# Sixteen replacements on a helical binder, one residue at a time

The target is a Peptidase M23 domain-containing protein from a viral metagenome, and the binder is a 67-residue minibinder.

Target sequence: MLIEMLMVSTTIVEPRLPLDENFIRDNKVNNTFGLVRNQKTKNHQGWDFEAPLGSPVYAIAPFSEHASGDHPNYGLWFAYKSINSGYIYFNAHLSYITPILEGTVGSVIGNVGNTGNAVNVKPHLHFEMRTEWSPGPGLKGRVSPAKTFGSWKKYLRPADNLESTNGGRVNDPFK

Starting binder sequence: QKSYAEQIEEAIAEFKALAEKASPTNRENGQILADFYEANKGSMSEEDLRQFLEVMRIFLAKAKAEQ

A model of the two together, with the target as the first chain:
């Protein structure tokens, strides 16, 4: 009862972003959860944060349970279970997996990459909130990060989608 | 003049010079960034290097500000 109540609570807020906000690229669109990909015909299982190759990925909660691997689509990935909330935070397309067994808020668990099915796109972190370790395809076993991390939406700011864009970002805050 | 790789190496050297005064978290994270670069520098494109230089500069600026 108590663990399930904690896992379904939307009031548990983890203390930080998985990336330094200064590394996150602005002006991405359709990086959100749900049926948002391929002209709304394909599910996106979490949120994407565009950031430079090698950017540290930080644990957002303390953990002692984790898993990691290399998947054809996710690439290098690291997942850990929050001691605070009981959610499993899954981090994909990594260029490197930190060999740690447990961590605290701010521990680096890996580095941003473009591994897996991201090999031909700009480096980014694929971040999922999961209720189980291996939920399989689709959205099962996953929850929208928006319900818990609404304050992070400003870091997913909609890209400027005016016709002046040439298939890329118009306003890169690092330029 | 200086390549992105040379500038990254300078940023790493500058971080190492302040590492004893850095927080334990900043020391660990700085070392992870340096190790990442050394392991991957041979496969990084010019654009990868340019962007990673920005990561190093922001990290270093924040580490200095926190000391």
């Amino acid at each position: 009862m108590l663990i399930e109540m904690l896992m379904v609570s939307t009031t548990i807020v983890e203390p930080r972003l998985p990336l330094d906000e200064n590394f996150i690229r602005d002006n991405k669109v359709n990086n959100t959860f749900g049926l948002v990909r391929n002209q709304k015909t394909k599910n996106h299982q979490g949120w994407d944060f565009e950031a430079p190759l090698g950017s540290p990925v930080y644990a957002i909660a303390p953990f002692s349970e984790h898993a990691s691997g290399d998947h054809p689509n996710y690439g290098l990935w690291f997942a850990y279970k929050s001691i605070n909330s009981g959610y499993i935070y899954f981090n994909a397309h990594l260029s490197y997996i930190t060999p740690i067994l447990e961590g605290t808020v701010g521990s680096v668990i890996g580095n941003v990459g473009n591994t897996g099915n991201a090999v031909n796109v700009k480096p980014h972190l694929h971040f999922e909130m999961r209720t189980e370790w291996s939920p399989g395809p689709g959205l099962k076993g996953r929850v929208s990060p928006a319900k818990t991390f609404g304050s992070w939406k400003k870091y997913l700011r909609p890209a400027d989608n005016l016709e002046s864009t040439n298939g890329g970002r118009v306003n890169d805050p690092f330029k | 003049q200086k390549s992105y790789a040379e500038q990254i190496e300078e940023a790493i050297a500058e971080f190492k010079a302040l590492a004893e005064k850095a927080s334990p978290t900043n020391r660990e994270n700085g070392q992870i960034l340096a190790d990442f670069y050394e392991a991957n520098k041979g496969s990084m494109s010019e654009e990868d290097l340019r962007q990673f230089l920005e990561v190093m500069r922001i990290f270093l600026a924040k580490a200095k500000a926190e000391q």

Every structure and every binding effect described here is computed, not measured, and any of them may turn out to be wrong.

## 1. E54F

Problem: Position 54 lies on the binder's helix 3, where E54 forms a salt bridge with the target's R25. What happens when E is replaced by F at position 54?

Solution: The variant comes out behind in the prediction, so the starting design remains the baseline. F54 has no charge to pair with R25, and the model no longer settles on a reliable placement for the binder. Losing the charge pair is a plausible reason, since an aromatic ring cannot replace it.

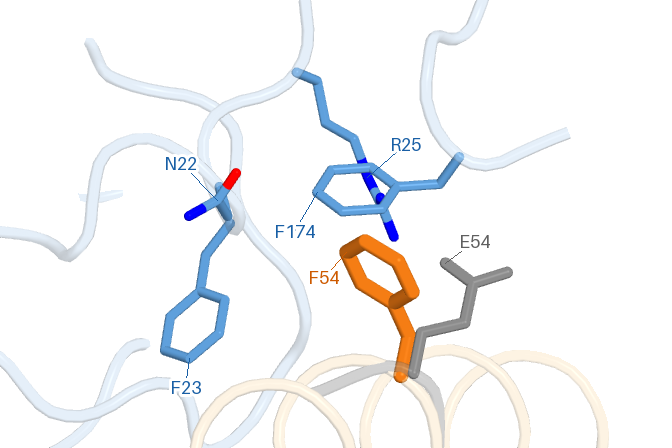
E54F on the binder, with the old side chain in gray, the new one in orange and target residues N22, F23, R25 and F174 in blue. Only one of the repeated predictions is pictured each time, with dashes for its possible hydrogen bonds; the text goes by what most predictions agree on, which may be fewer bonds.

## 2. V55A

Problem: Next along helix 3, V55 rests against the target's F23 and P56. What does V to A at position 55 do?

Solution: The predicted effect is negative, and the baseline stays as it is. Alanine keeps the nonpolar character but gives up much of the side chain, and the variant has no dependable modelled pose. The likely reason is size: A55 offers less surface to F23 and P56.

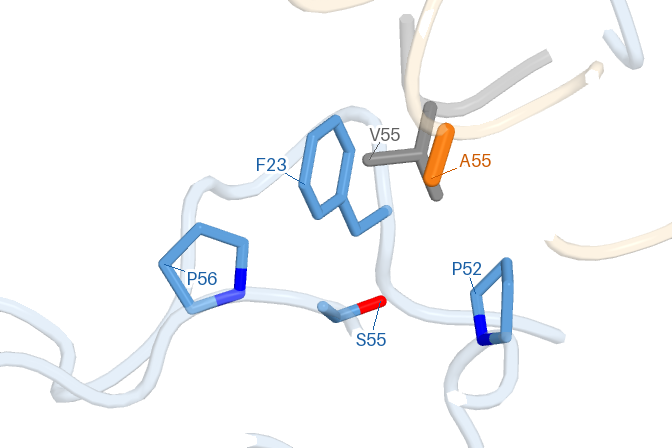
V55A on the binder, near target residues F23, P52, S55 and P56.

## 3. I32N

Problem: On helix 2, I32 sits against the target's V108. How does the interface respond to I to N at position 32?

Solution: The variant ranks far higher and becomes the new baseline. N32 still touches V108 and adds a hydrogen bond to the target's N111. Nearby, E28 now bonds to the backbone of V108, D35 meets Y96 and F36 reaches S95, while N29 loses its contact with V108. A polar side chain probably suits this spot because it can satisfy polar N111, which isoleucine cannot.

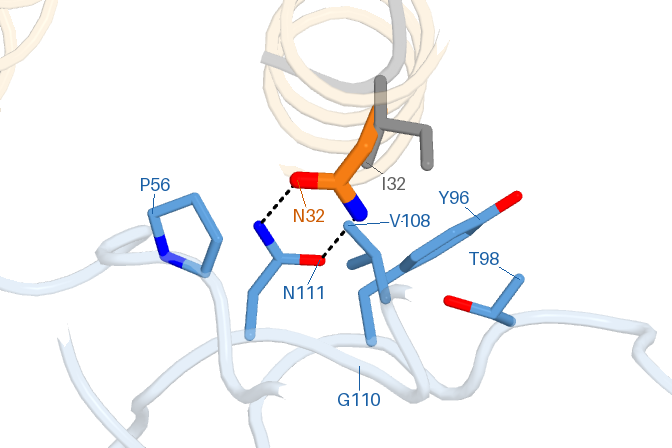
I32N on the binder, near target residues P56, Y96, T98, V108, G110 and N111.

## 4. I58T

Problem: I58, on helix 3, lies against F23, P173 and F174 of the target. What follows from I to T at position 58?

Solution: The modelled interface deteriorates, and the baseline is kept. T58 holds on to F23 only. E54 regains its salt bridge with R25 but leaves F174, and the hydrogen bonds from E28 and R50 to the target's backbone disappear. Threonine is smaller and more polar than isoleucine, which probably makes it a poorer partner for this greasy patch.

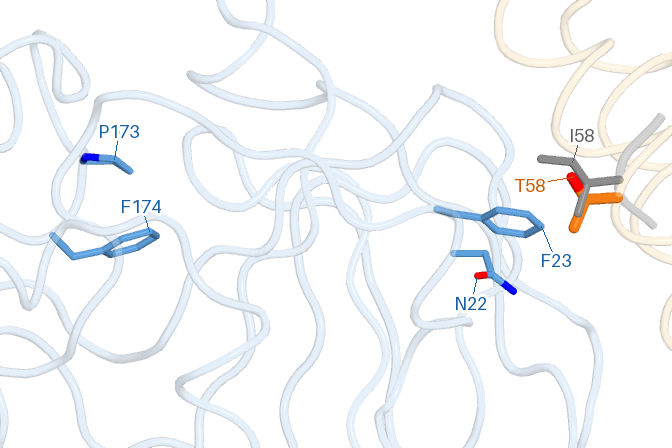
I58T on the binder, near target residues N22, F23, P173 and F174.

## 5. A39K

Problem: A39, on helix 2, touches the target's Y96. Does a long, positively charged side chain work here, with A to K at position 39?

Solution: This variant ranks lower, and the baseline is unchanged. K39 still touches Y96, so the local contact doesn't explain the result. The differences appear elsewhere: E28 and R50 lose their hydrogen bonds to the backbones of V108 and F174, and E54 no longer meets F174. Why a change at position 39 would coincide with those losses is unclear.

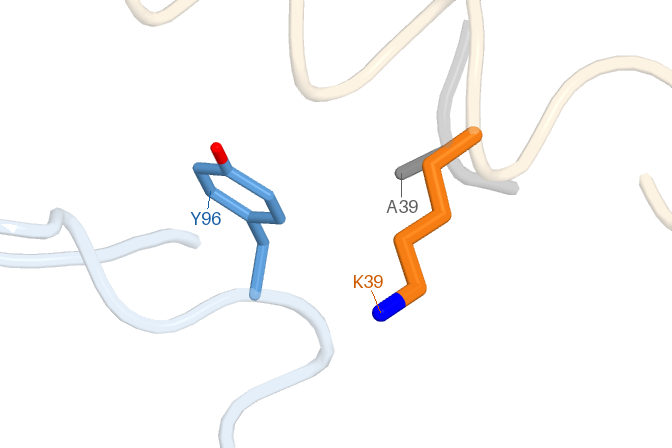
A39K on the binder, near target residue Y96.

## 6. D35Y

Problem: D35 is a small, acidic neighbor of the target's Y96 on helix 2. What does D to Y at position 35 do?

Solution: The variant falls far behind in the prediction and is not carried forward. Y35 keeps the contact with Y96, but A39 loses its own, and N40 and R50 drop their hydrogen bonds to the backbones of S95 and F174. One possible reason is bulk: the larger ring may crowd this part of the interface.

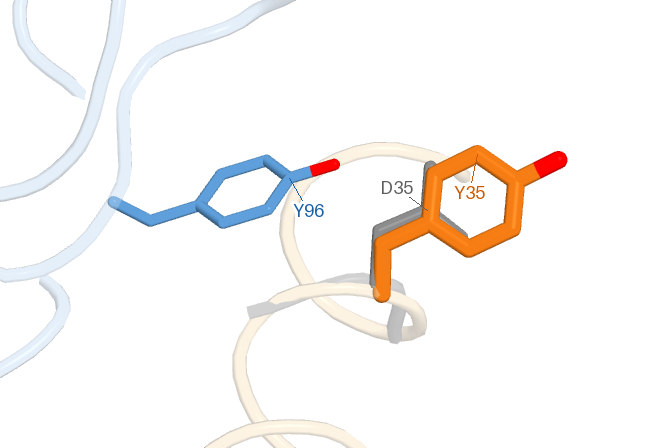
D35Y on the binder, near target residue Y96.

## 7. V55F

Problem: In the current baseline, V55 contacts F23, P52 and F174. Having seen a smaller residue here, what does a larger one do, with V to F at position 55?

Solution: The predicted effect is strongly negative, and the baseline stands. F55 touches F23 and P56 but gives up P52 and F174. E28 and R50 also lose their backbone hydrogen bonds, and E54 leaves F174. Phenylalanine is probably too bulky for a space that valine fits.

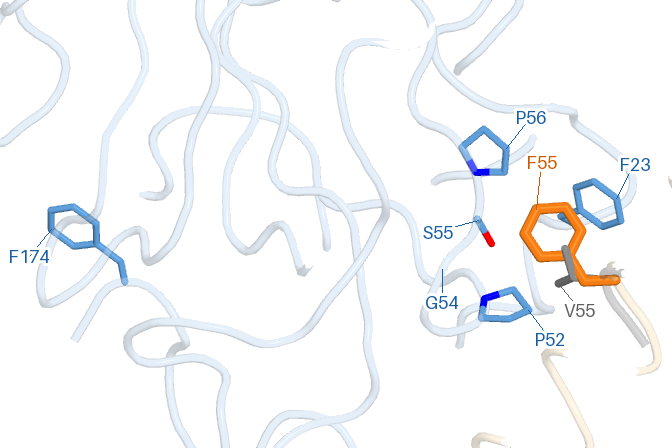
V55F on the binder, near target residues F23, P52, G54, S55, P56 and F174.

## 8. N29I

Problem: N29, on helix 2, makes only marginal contact with the target's Y58 and V108. What changes with N to I at position 29?

Solution: The variant comes out ahead and becomes the new baseline. I29 settles against Y58, a firmer contact than asparagine had. This comes despite the loss of R50's hydrogen bond to the backbone of F174 and of E54's contact with the same residue. A nonpolar side chain likely suits the tyrosine's ring better than a polar one that finds no partner.

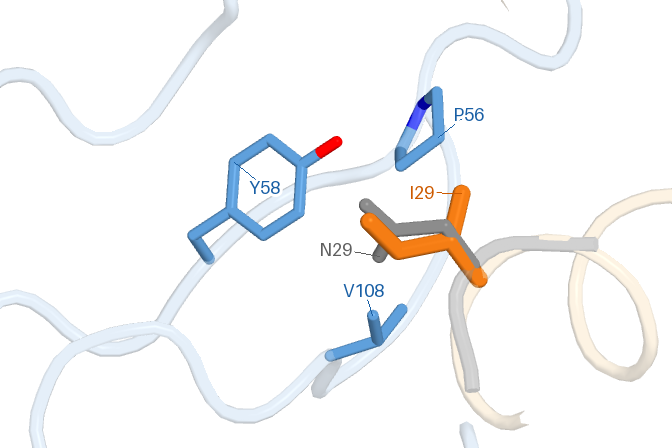
N29I on the binder, near target residues P56, Y58 and V108.

## 9. E28I

Problem: One residue earlier, E28 touches V108 and hydrogen-bonds to its backbone. Can a nonpolar side chain serve here too, with E to I at position 28?

Solution: The modelled interface deteriorates sharply, and the baseline is retained. I28 cannot form the hydrogen bond and has only a faint contact with V108. Losing that polar link is the likeliest reason.

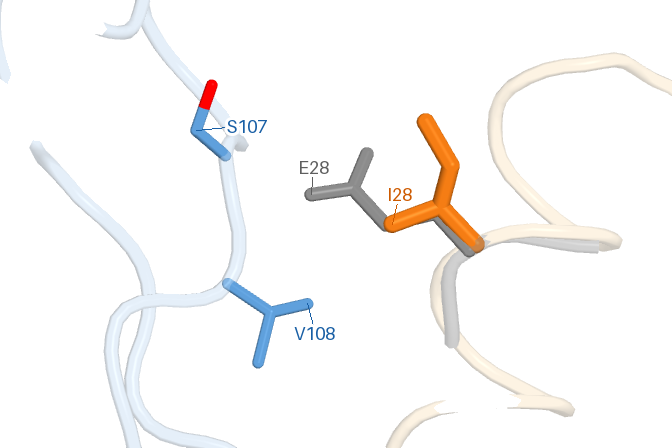
E28I on the binder, near target residues S107 and V108.

## 10. Q51E

Problem: Q51, on helix 3, lies against the target's P52. What does adding a negative charge do, with Q to E at position 51?

Solution: The prediction barely moves, and the baseline is kept. E51 maintains the contact with P52, and the binder's E47 picks up a salt bridge with the target's K122. That extra charge pair brings no clear predicted gain.

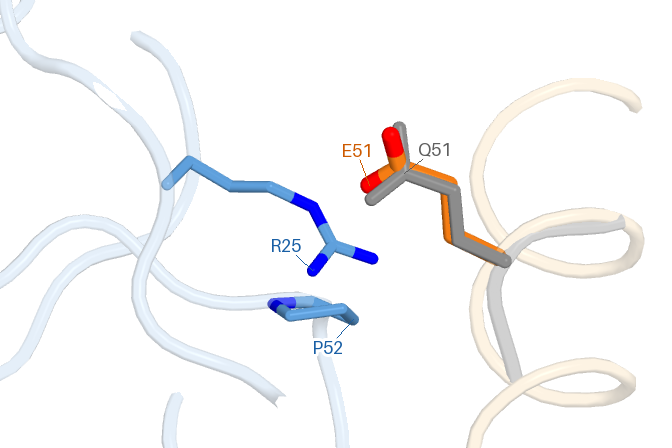
Q51E on the binder, near target residues R25 and P52.

## 11. A39R

Problem: Position 39 has already been tried with lysine. How does the other long, positive side chain fare, with A to R at position 39?

Solution: The variant ranks level with the baseline, which therefore stays. R39 still touches Y96. Q51 gains contact and a hydrogen bond with R25, while D35 leaves Y96, F36 leaves S95 and N40 loses its bond to the S95 backbone. These gains and losses may offset one another. Since lysine ranked lower, positive charge alone doesn't settle the outcome here.

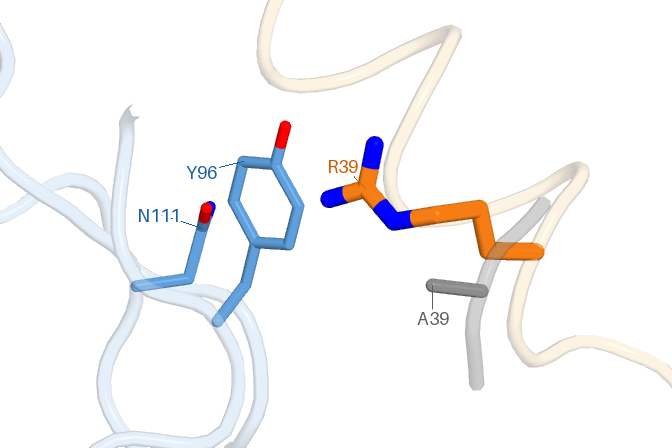
A39R on the binder, near target residues Y96 and N111.

## 12. N32I

Problem: N32 contacts V108 and hydrogen-bonds to N111. With I29 now nearby, what does returning to isoleucine do, with N to I at position 32?

Solution: The variant ranks far lower, and N32 stays in the baseline. Isoleucine cannot make the bond to N111, and the model loses its reliable pose. This agrees with the earlier exchange at this position, now in a different background.

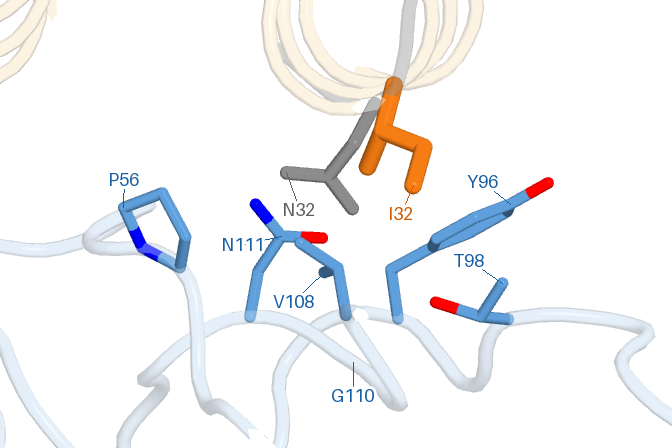
N32I on the binder, near target residues P56, Y96, T98, V108, G110 and N111.

## 13. K62E

Problem: K62, near the end of helix 3, forms a salt bridge with the target's D20. What does reversing its charge do, with K to E at position 62?

Solution: The predicted effect is close to neutral, so the baseline is unchanged. E62 places a like charge near D20 but also forms a hydrogen bond with N22. The new bond may compensate for the lost charge pair.

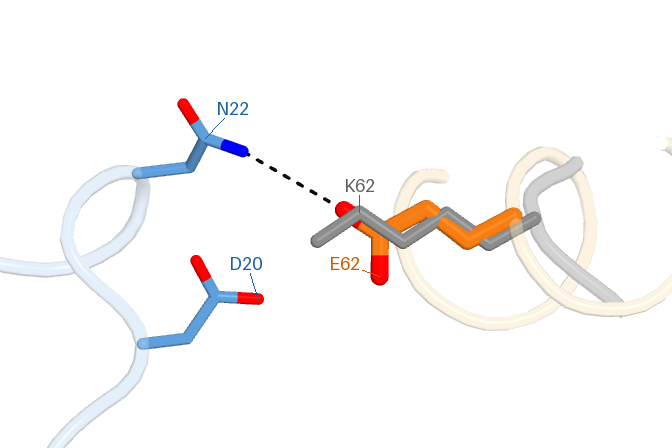
K62E on the binder, near target residues D20 and N22.

## 14. N32V

Problem: Would a smaller nonpolar residue than isoleucine be accepted, with N to V at position 32?

Solution: It falls far behind in the prediction, and the baseline holds. Like isoleucine, valine cannot hydrogen-bond to N111 through its side chain, and again no trustworthy pose emerges. Polarity, more than size, seems to matter here.

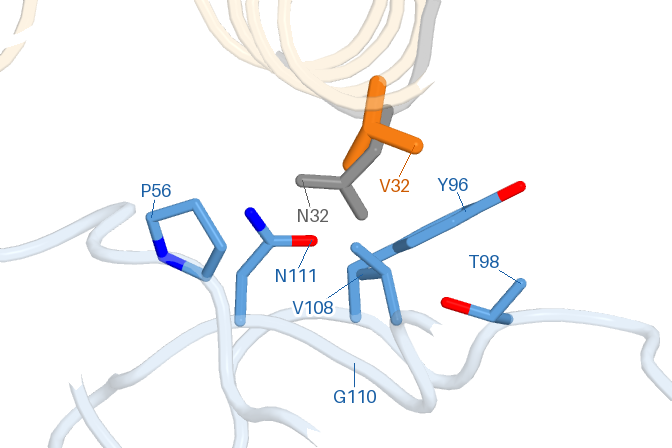
N32V on the binder, near target residues P56, Y96, T98, V108, G110 and N111.

## 15. M44I

Problem: M44 sits in a loop of the binder, against the target's L53. What does M to I at position 44 do?

Solution: The predicted effect is positive, and the variant becomes the new baseline. I44 keeps the contact with L53. Elsewhere, R50 regains its hydrogen bond to the F174 backbone and meets K175, while Q51 moves from P52 to F174. Isoleucine is less flexible than methionine, which may help, but the contacts don't prove it.

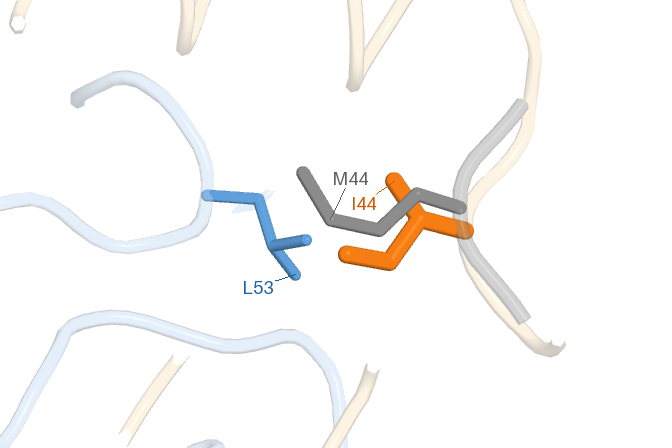
M44I on the binder, near target residue L53.

## 16. N40S

Problem: N40, on helix 2, hydrogen-bonds to the backbone of the target's S95. What does a shorter polar residue do, with N to S at position 40?

Solution: The variant is about even with the baseline, which is kept. S40 loses the hydrogen bond and scarcely reaches S95, probably because it is shorter. The bond therefore seems to add little to the predicted binding.

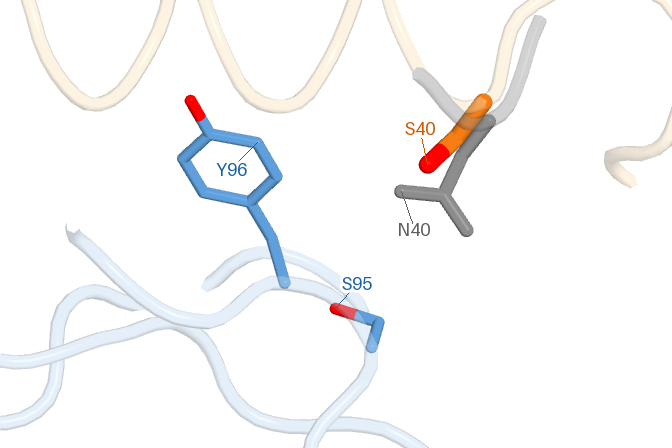
N40S on the binder, near target residues S95 and Y96.

## The final design

The best design overall is the baseline left after M44I. It carries I32N, N29I and M44I, and ranks far above the starting design in the prediction.

Final binder sequence: QKSYAEQIEEAIAEFKALAEKASPTNREIGQNLADFYEANKGSISEEDLRQFLEVMRIFLAKAKAEQ

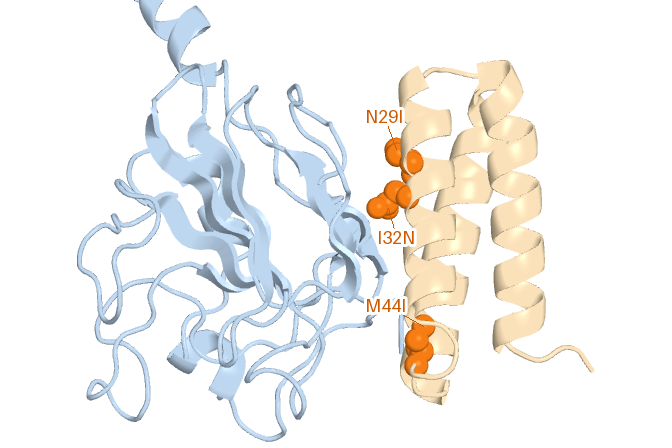
The whole final complex, with the target in pale blue, the binder in pale orange and the side chains that differ from the start as orange spheres.

## What this target wants from a binder

The predictions favor a helix 2 that alternates its chemistry. Position 32 calls for a polar side chain that can bond to N111: asparagine outranks isoleucine in two backgrounds, and valine as well. Position 28 favors glutamate, which reaches the V108 backbone, over isoleucine. Between them, position 29 favors nonpolar isoleucine against Y58. Facing Y96, position 35 favors aspartate over bulky tyrosine.

On helix 3, the target's F23 and F174 favor nonpolar side chains that fit. Valine at position 55 outranks both smaller alanine and larger phenylalanine, and isoleucine at position 58 outranks threonine. Position 54 favors glutamate over phenylalanine, though its partner shifts between R25 and F174. In the loop, isoleucine at position 44 is preferred to methionine against L53, for reasons that remain uncertain.

Other positions look more tolerant: Q51E, K62E and N40S change little. At position 39, arginine is neutral but lysine ranks lower, so alanine is the safer choice. L33, F36, F52 and F59 also line the modelled interface, but no replacement tests them.

What to avoid, then, is nonpolar residues where the target offers polar partners, and side chains too large or too small for the patch around F23.